# Reviewing a minibinder for an OmpR family regulator

The starting design is a 75-residue minibinder that lays two helices against a DNA-binding response regulator of the OmpR family from Sphingomonadales. All structures and binding outcomes here are computed, not measured.

Target: MTFATSPARRSILIVEDEAMIAMMLEEFLETLGHQVRGVAATLTEARDRVRDGGFDLAILDCHLDGEEVWPIAEMLDRADIPFILSSGGAMDEVPAPFAGRPMLAKPYTIGTISDILAASGEK

Starting design: PTERYRKALAKDEEAKAFQLAVLLTTLEIKEEHGPNAPITLAWKADLFKYQDEYVEANKEMQAAKREDEEIRRNQ

Backbone model:
């Protein structure tokens, strides 16, 4: 028996510089019934996407192409858009303002993504 | 590097490369047959299975890496 109801369909921005990871995440999200608004592989693309809007949740890779993702996190906070942080290792340092945000450890499964999206739907 | 780390790193790289191949094939099949065709669904099931296997290989690699770093720090 599948679920009789699904969580509300989300429109999700992915900020991730590794194409394989982004494509896999897109497949997981679509399988879970969500829409991928777009994928930003660079800080510049991420800024443009946040400015353009059209999504209600973001997944941010903490390590974006040798750049810091935190300016994007600040923009999202100012826009009151929730986000989930994605980390490639236990040793990633998250600045204090963002230390309590939901964290998704890479590599992830469809189950861990499903769980964190359900927990993060409360905005 | 420790033998544990060397072996775990190789397995991680192999699993990642295999997963990439499965992903690209799955996307090609989805494009040709549509997202809901039985062949597409079968490949997606394999994709998710091999992602789970990669997750396990990566966990071992990270553990082996931590062990290797601790040994090198103590030398």
């Amino acid at each position: 028996m599948t679920f009789a109801t699904s969580p509300a369909r989300r429109s999700i921005l992915i900020v991730e510089d590794e194409a394989m990871i982004a494509m896999m995440l897109e497949e997981f999200l679509e399988t879970l019934g969500h829409q991928v608004r777009g994928v930003a592989a660079t800080l510049t693309e991420a800024r443009d996407r946040v400015r353009d809007g059209g999504f209600d949740l973001a997944i941010l890779d903490c390590h974006l192409d040798g750049e810091e993702v935190w300016p994007i996190a600040e923009m999202l906070d100012r826009a009151d858009i929730p986000f989930i942080l994605s980390s490639g290792g236990a040793m990633d340092e998250v600045p204090a303002p963002f230390a309590g945000r939901p964290m998704l450890a890479k590599p992830y499964t469809i189950g861990t993504i499903s769980d964190i999206l359900a927990a993060s739907g409360e905005k | 590097p420790t033998e544990r780390y060397r072996k775990a790193l190789a397995k991680d790289e192999e699993a990642k490369a295999f997963q990439l191949a499965v992903l690209l094939t799955t996307l090609e099949i989805k494009e040709e047959h549509g997202p809901n065709a039985p062949i597409t669904l079968a490949w997606k099931a394999d994709l998710f299975k091999y992602q789970d296997e990669y997750v396990e290989a990566n966990k071992e690699m990270q553990a082996a890496k931590r062990e290797d770093e601790e040994i090198r720090r103590n030398q």

On binder helix 1, K16, Q19, L20, L23 and L27 cover the target's methionine patch of M20, M23 and M24, while binder K30 forms salt bridges with target E27 and E30. On helix 2, K44, L47 and F48 meet target M24, F28, T31 and I110 between them. Binder Q51 hydrogen-bonds to the backbone of target Y108, and binder Y54, V55 and N58 gather around P107 in the same target loop. This design is the first incumbent, and each variant is built on the incumbent of the moment.

## L24→M

L24→M is worth a look, because it doesn't move predicted binding. The binder's leucine only grazes target M23, whereas the methionine rests against target M20. The added contact brings no evident benefit, and leucine stays.

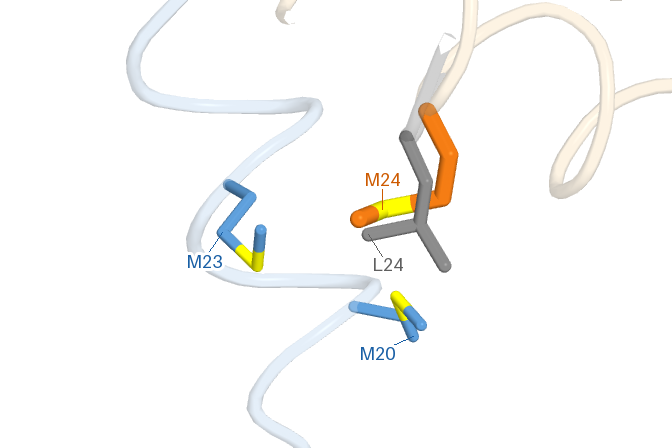
Binder L24→M beside target M20 and M23, with the old side chain gray, the new one orange and target residues blue. Throughout, dashed lines are the polar contacts of just the one model drawn; only those that persist from model to model count as bonds in the text.

## L23→H and L27→I

With L23→H and L27→I in place, the target is predicted to be engaged far worse than by the incumbent. The original leucines cover target M20, M23 and E27, but the variant cannot be placed reliably. A polar ring and a β-branched side chain may fit this largely greasy patch poorly. Both leucines stay.

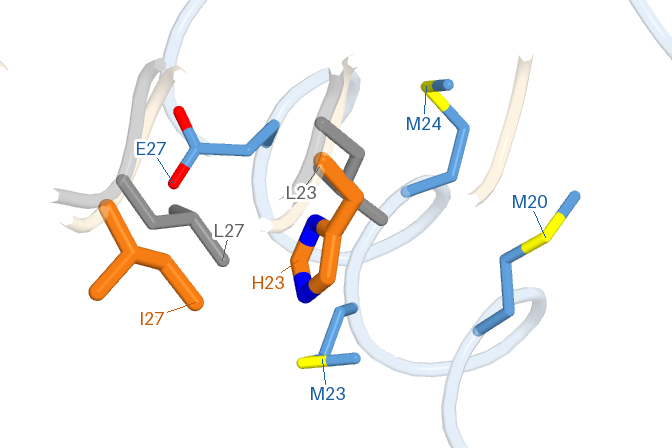
L23→H and L27→I laid onto the incumbent's pose, with target M20, M23, M24 and E27.

## Q62→I

Q62→I is binding-neutral in the prediction. Neither side chain keeps a steady hold on the target, so the added hydrophobic surface probably has nothing to bury against. Glutamine remains.

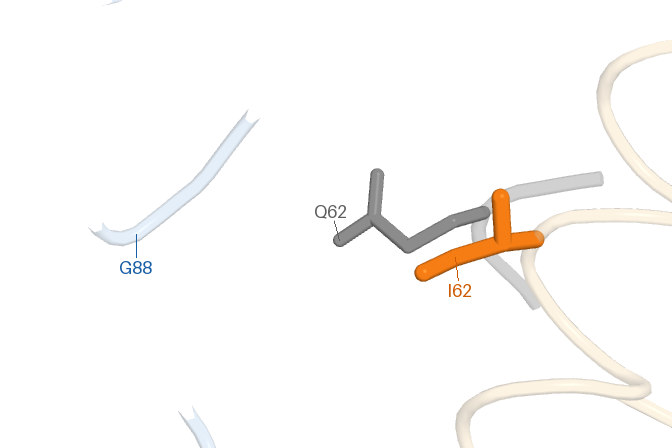
Q62→I near target G88.

## Q51→S and D52→F

The pair Q51→S and D52→F merits attention, because it leaves predicted binding about level. Serine still touches target F28 but loses target M24 and the backbone hydrogen bond to Y108. Phenylalanine settles against target T109, which aspartate only brushes. Losses and gains may cancel, and the incumbent stands.

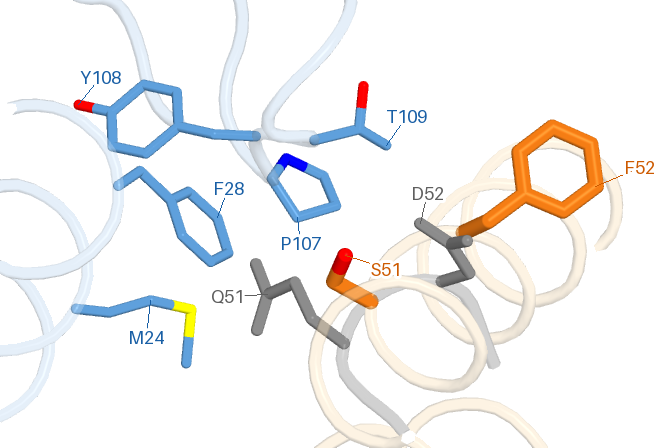
Q51→S and D52→F with target M24, F28, Y108 and T109.

## L20→E and A42→E

With L20→E and A42→E in place, modelled engagement is better than the incumbent's. Binder E20 lies against target M20 as the leucine does, and position 42 has no lasting target contact either way. Binder L24 gains target M20, while binder Q19 releases target M24. These shifts do not single out either substitution, and both carry forward.

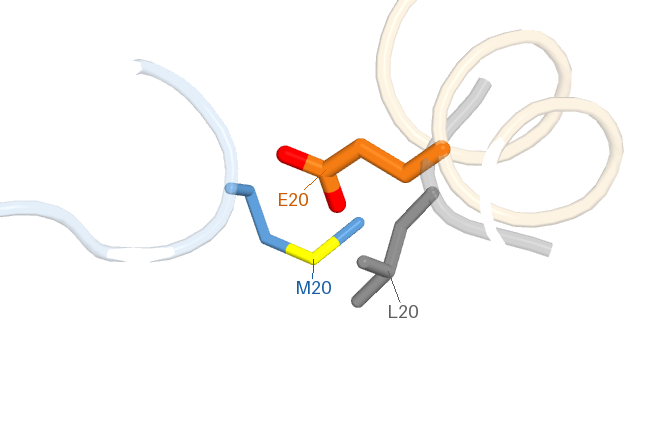
L20→E against target M20.

## E20→N and V55→L

E20→N with V55→L is a predicted loss for binding. Asparagine keeps target M20, but leucine only skims target P107 and T109, where valine sits snugly, and binder Q51 loses target M24. A poorer fit at the loop is plausible, though not isolated. Neither substitution is kept.

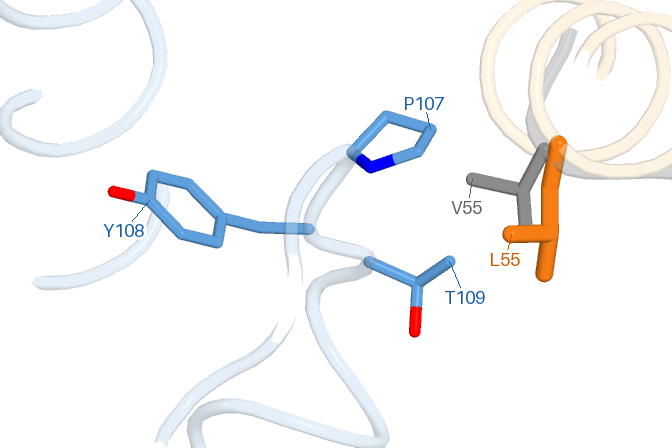
V55→L beside target P107, Y108 and T109.

## E31→R

E31→R deserves a look, because it improves predicted binding. Neither residue contacts the target steadily, although binder F48 now reaches target M24. Reversing the charge may suit the target's acidic E27 and E30, which pair with the neighbouring binder K30, but no direct contact shows this. R31 joins the incumbent.

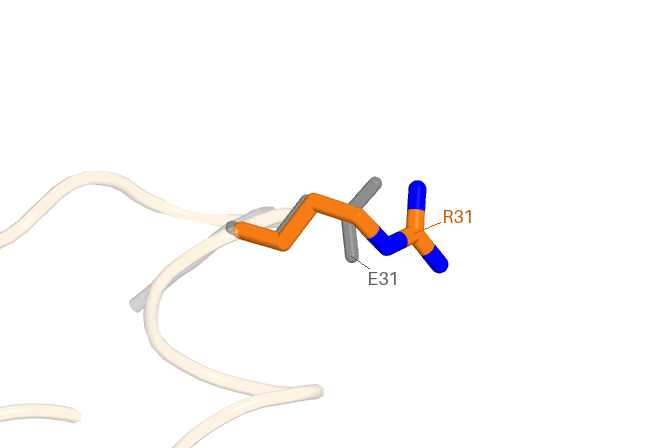
E31→R, with no target residue close enough to draw.

## Q51→N and N58→H

With Q51→N and N58→H, the binder is expected to engage the target better than the incumbent does. The shorter amide preserves contact with target M24 and F28 and the hydrogen bond to the Y108 backbone. Histidine takes over against target P107. Since the partners are unchanged, a subtler improvement in fit may be responsible. Both substitutions are adopted.

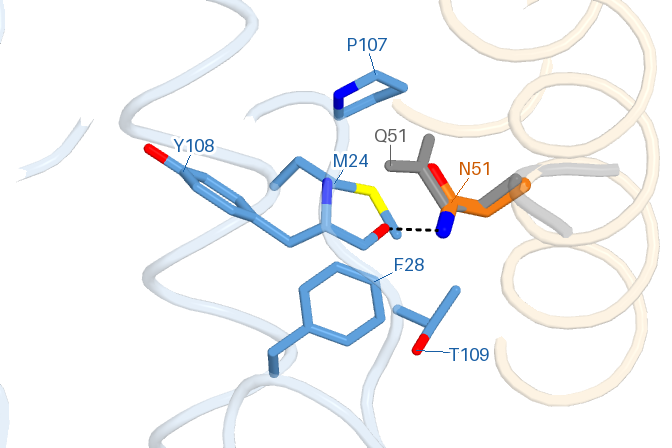
Q51→N among target M24, F28 and Y108.

## E14→A and A15→K

E14→A with A15→K is a large loss for computed binding. Neither position holds the target before or after. Further along the helix, binder T26 gains target M23, but binder L27 loses target E27 and binder K30 loses its salt bridge to target E30. Helix 1 may shift, for reasons the contacts leave unclear. The pair is dropped.

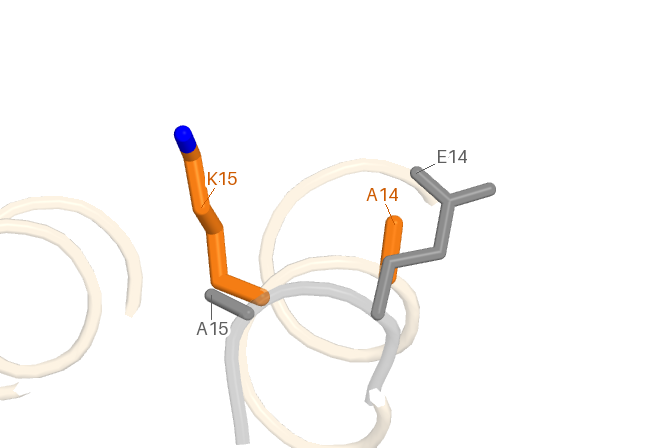
E14→A and A15→K, with no target residue near enough to show.

## L24→M on the updated incumbent

L24→M is worth a second look, because here too it leaves predicted binding where it is. Binder L24 already leans on target M20, and methionine does the same. The two seem interchangeable, and leucine is retained.

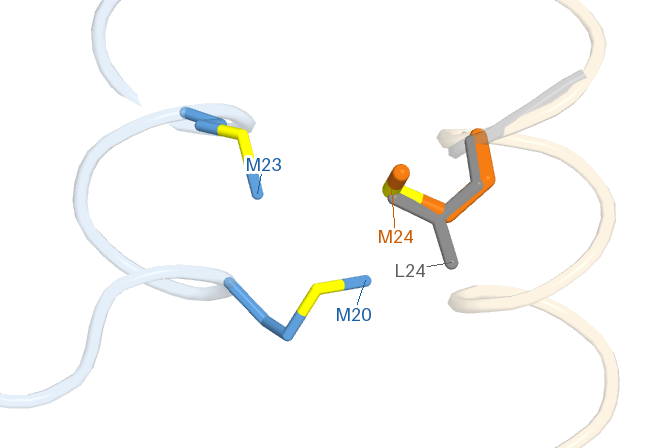
Binder L24→M with target M20 and M23.

## N51→W

With N51→W in place, predicted engagement is far worse than the incumbent's. Tryptophan keeps target M24, F28 and the Y108 backbone hydrogen bond, and adds target M20. However, binder L24 loses target M20 and binder L27 loses target M23. The bulky ring probably wedges helix 1 away from the methionines. N51 stays.

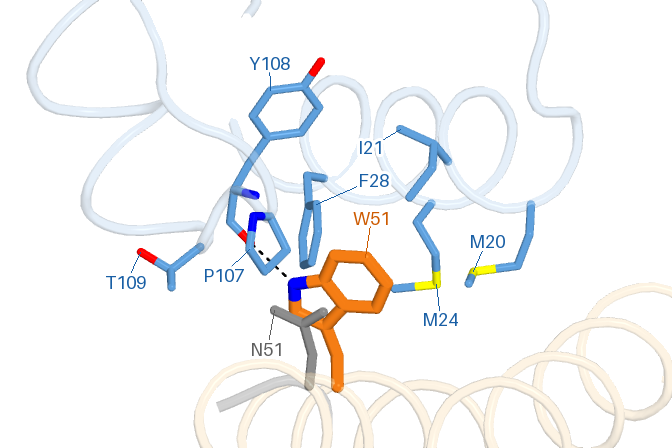
N51→W among target M20, M24, F28 and Y108.

## F48→W and V55→K

F48→W with V55→K is a loss for modelled binding. Tryptophan adds target E27 to the phenylalanine's partners, and lysine keeps the valine's while hydrogen-bonding to the backbone of target P107. Binder L23, however, loses target M20. Crowding or the cost of partly burying a charge could outweigh the additions. The incumbent holds.

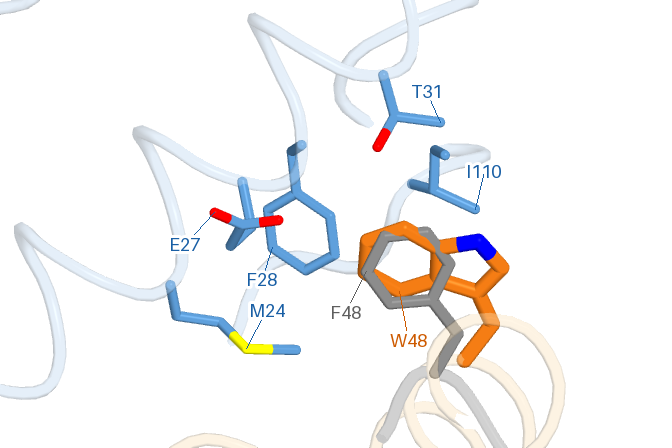
F48→W with target M24, E27, F28, T31 and I110.

## N51→I and Q62→L

N51→I with Q62→L is instructive, because it severely impairs predicted binding. Isoleucine still meets target M24 and F28, but its side chain cannot hydrogen-bond to the Y108 backbone. Leucine gives up only a faint touch on target G88. Binder L27 and L47 also lose their target contacts, and new salt bridges elsewhere do not compensate. Position 51 is the likelier cause, and neither change is kept.

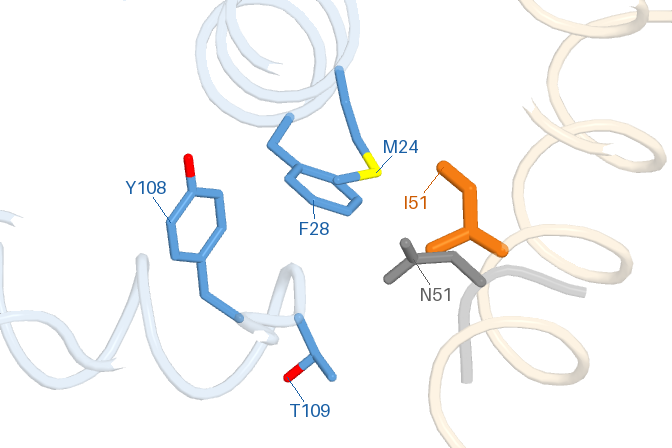
N51→I facing target M24, F28, Y108 and T109.

## L23→V and L47→Y

With L23→V and L47→Y, the target is engaged far worse in the model than by the incumbent. The shorter valine loses target M23. Tyrosine spreads onto target E27 and F28 and hydrogen-bonds to the backbone of target M24, a residue that binder F48 and N51 no longer reach. Too little bulk at one site and too much at the other may both contribute. The leucines remain.

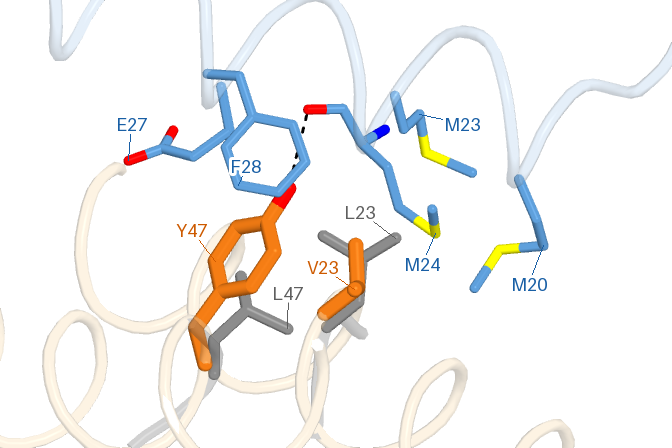
L23→V and L47→Y with target M20, M23, M24, E27 and F28.

## H58→I and Q62→N

H58→I with Q62→N is a heavy predicted loss. Isoleucine still contacts target P107, but binder Y54 no longer does, and position 62 loses its glancing contact with target G88. A branched aliphatic residue may disturb the arrangement around the proline. The incumbent is unchanged.

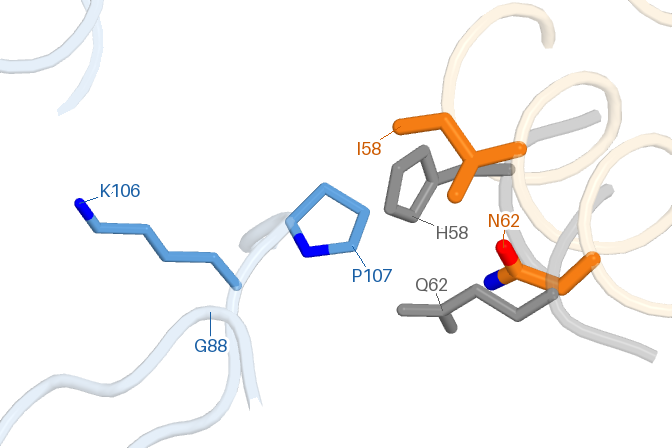
H58→I and Q62→N near target G88, K106 and P107.

## E20→Q and L27→F

E20→Q with L27→F bears examining, because it impairs predicted binding. Glutamine keeps target M20, and phenylalanine keeps target M23 and E27, so the contacts do not explain the decline. The lost charge or the larger ring could matter. Neither carries forward.

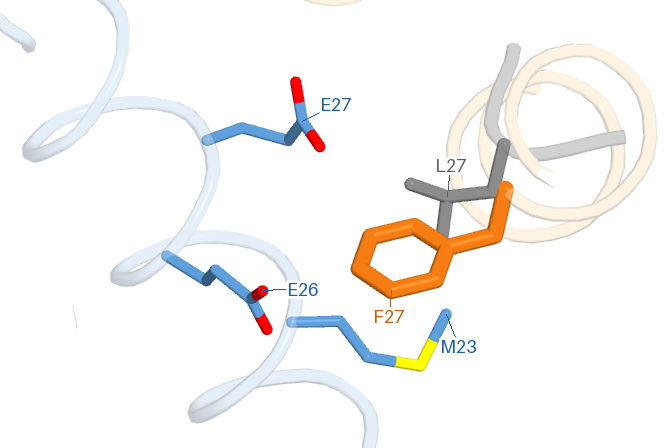
L27→F beside target M23, E26 and E27.

## V55→E and H58→A

With V55→E and H58→A in place, computed engagement falls far below the incumbent's. The original residues both meet target P107, with valine also reaching T109, whereas the variant has no dependable placement. Adding a charge while trimming away a ring plausibly undoes the fit around the proline. V55 and H58 stay.

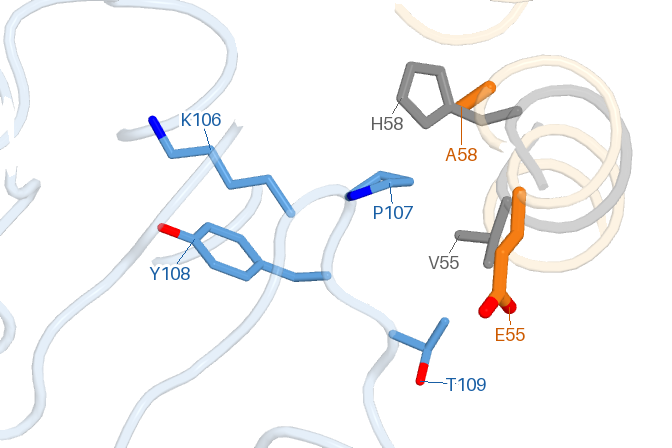
V55→E and H58→A with target K106, P107, Y108 and T109.

## E20→W and K44→N

E20→W with K44→N is an expected loss for binding. Tryptophan remains on target M20, but asparagine forfeits the lysine's hydrogen bond to target T31 and scarcely reaches target E27. Binder L23, L27 and F48 also shed some contact. Either added bulk or lost reach could be responsible, and the pair is set aside.

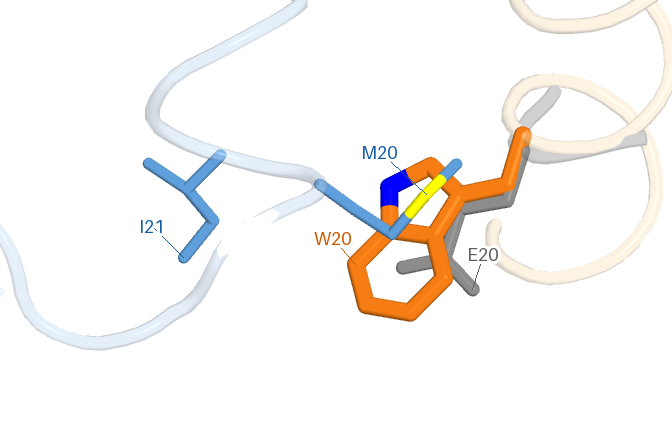
E20→W beside target M20 and I21.

## D52→E and H58→N

D52→E with H58→N is worth noting, because it doesn't shift predicted binding. Either acid only brushes target T109, and asparagine keeps target P107, though binder L23 loses target M20. Tolerance of asparagine hints that Q51→N drives the earlier paired gain, but D52→E prevents a clean comparison. The incumbent stays.

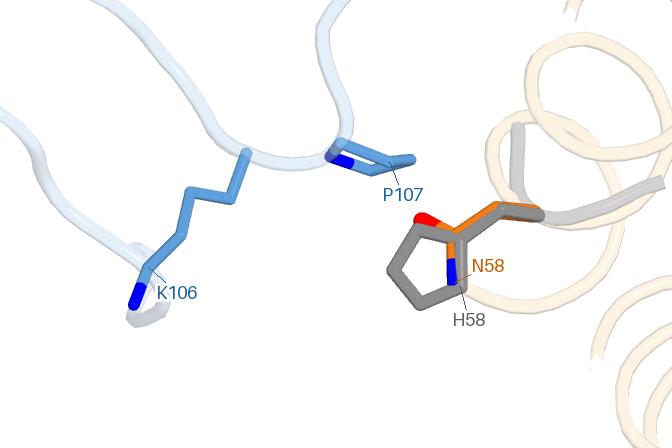
H58→N beside target K106 and P107.

## The design with L20→E, E31→R, A42→E, Q51→N and N58→H

The best design overall carries these five substitutions. It is predicted to bind far better than the start, with a confidently modelled interface.

Final design: PTERYRKALAKDEEAKAFQEAVLLTTLEIKREHGPNAPITLEWKADLFKYNDEYVEAHKEMQAAKREDEEIRRNQ

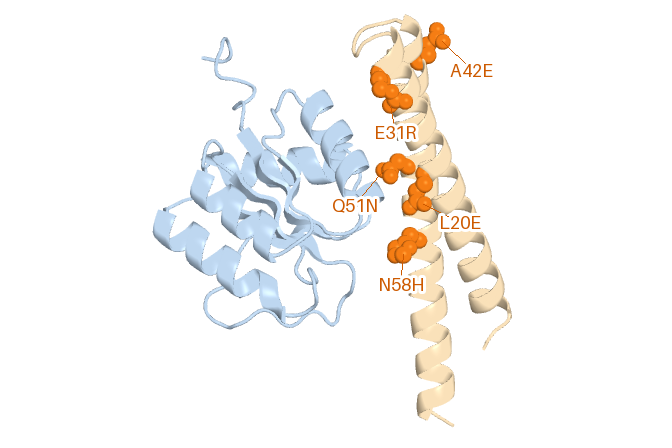
The final complex, with the target pale blue, the binder pale orange and side chains that differ from the start as orange spheres.

## What this target wants

On helix 1, the predictions favor leucines at binder positions 23 and 27 over the target's methionines, leucine or methionine at 24, and K30 opposite target E27 and E30. Arginine is preferred to glutamate at binder position 31, the only gain traced to a single substitution. Binder E20 and E42 are supported as a pair.

On helix 2, they favor K44 reaching target T31, with binder L47 and F48 covering the hydrophobic surface around target M24 and F28. Binder position 51 does best with a compact amide that hydrogen-bonds to the target's Y108 backbone, although serine is tolerated alongside D52→F. Target P107 is best surrounded by binder Y54, V55 and histidine or asparagine at 58.

The predictions argue directly against tryptophan at binder position 51. On evidence from paired substitutions only, they also discourage larger aromatics at 20, 27, 47 and 48, isoleucine at 51 or 58, replacing L23 or V55, and combining E14→A with A15→K. Extra contact from a bigger side chain tends not to help when its neighbours lose theirs.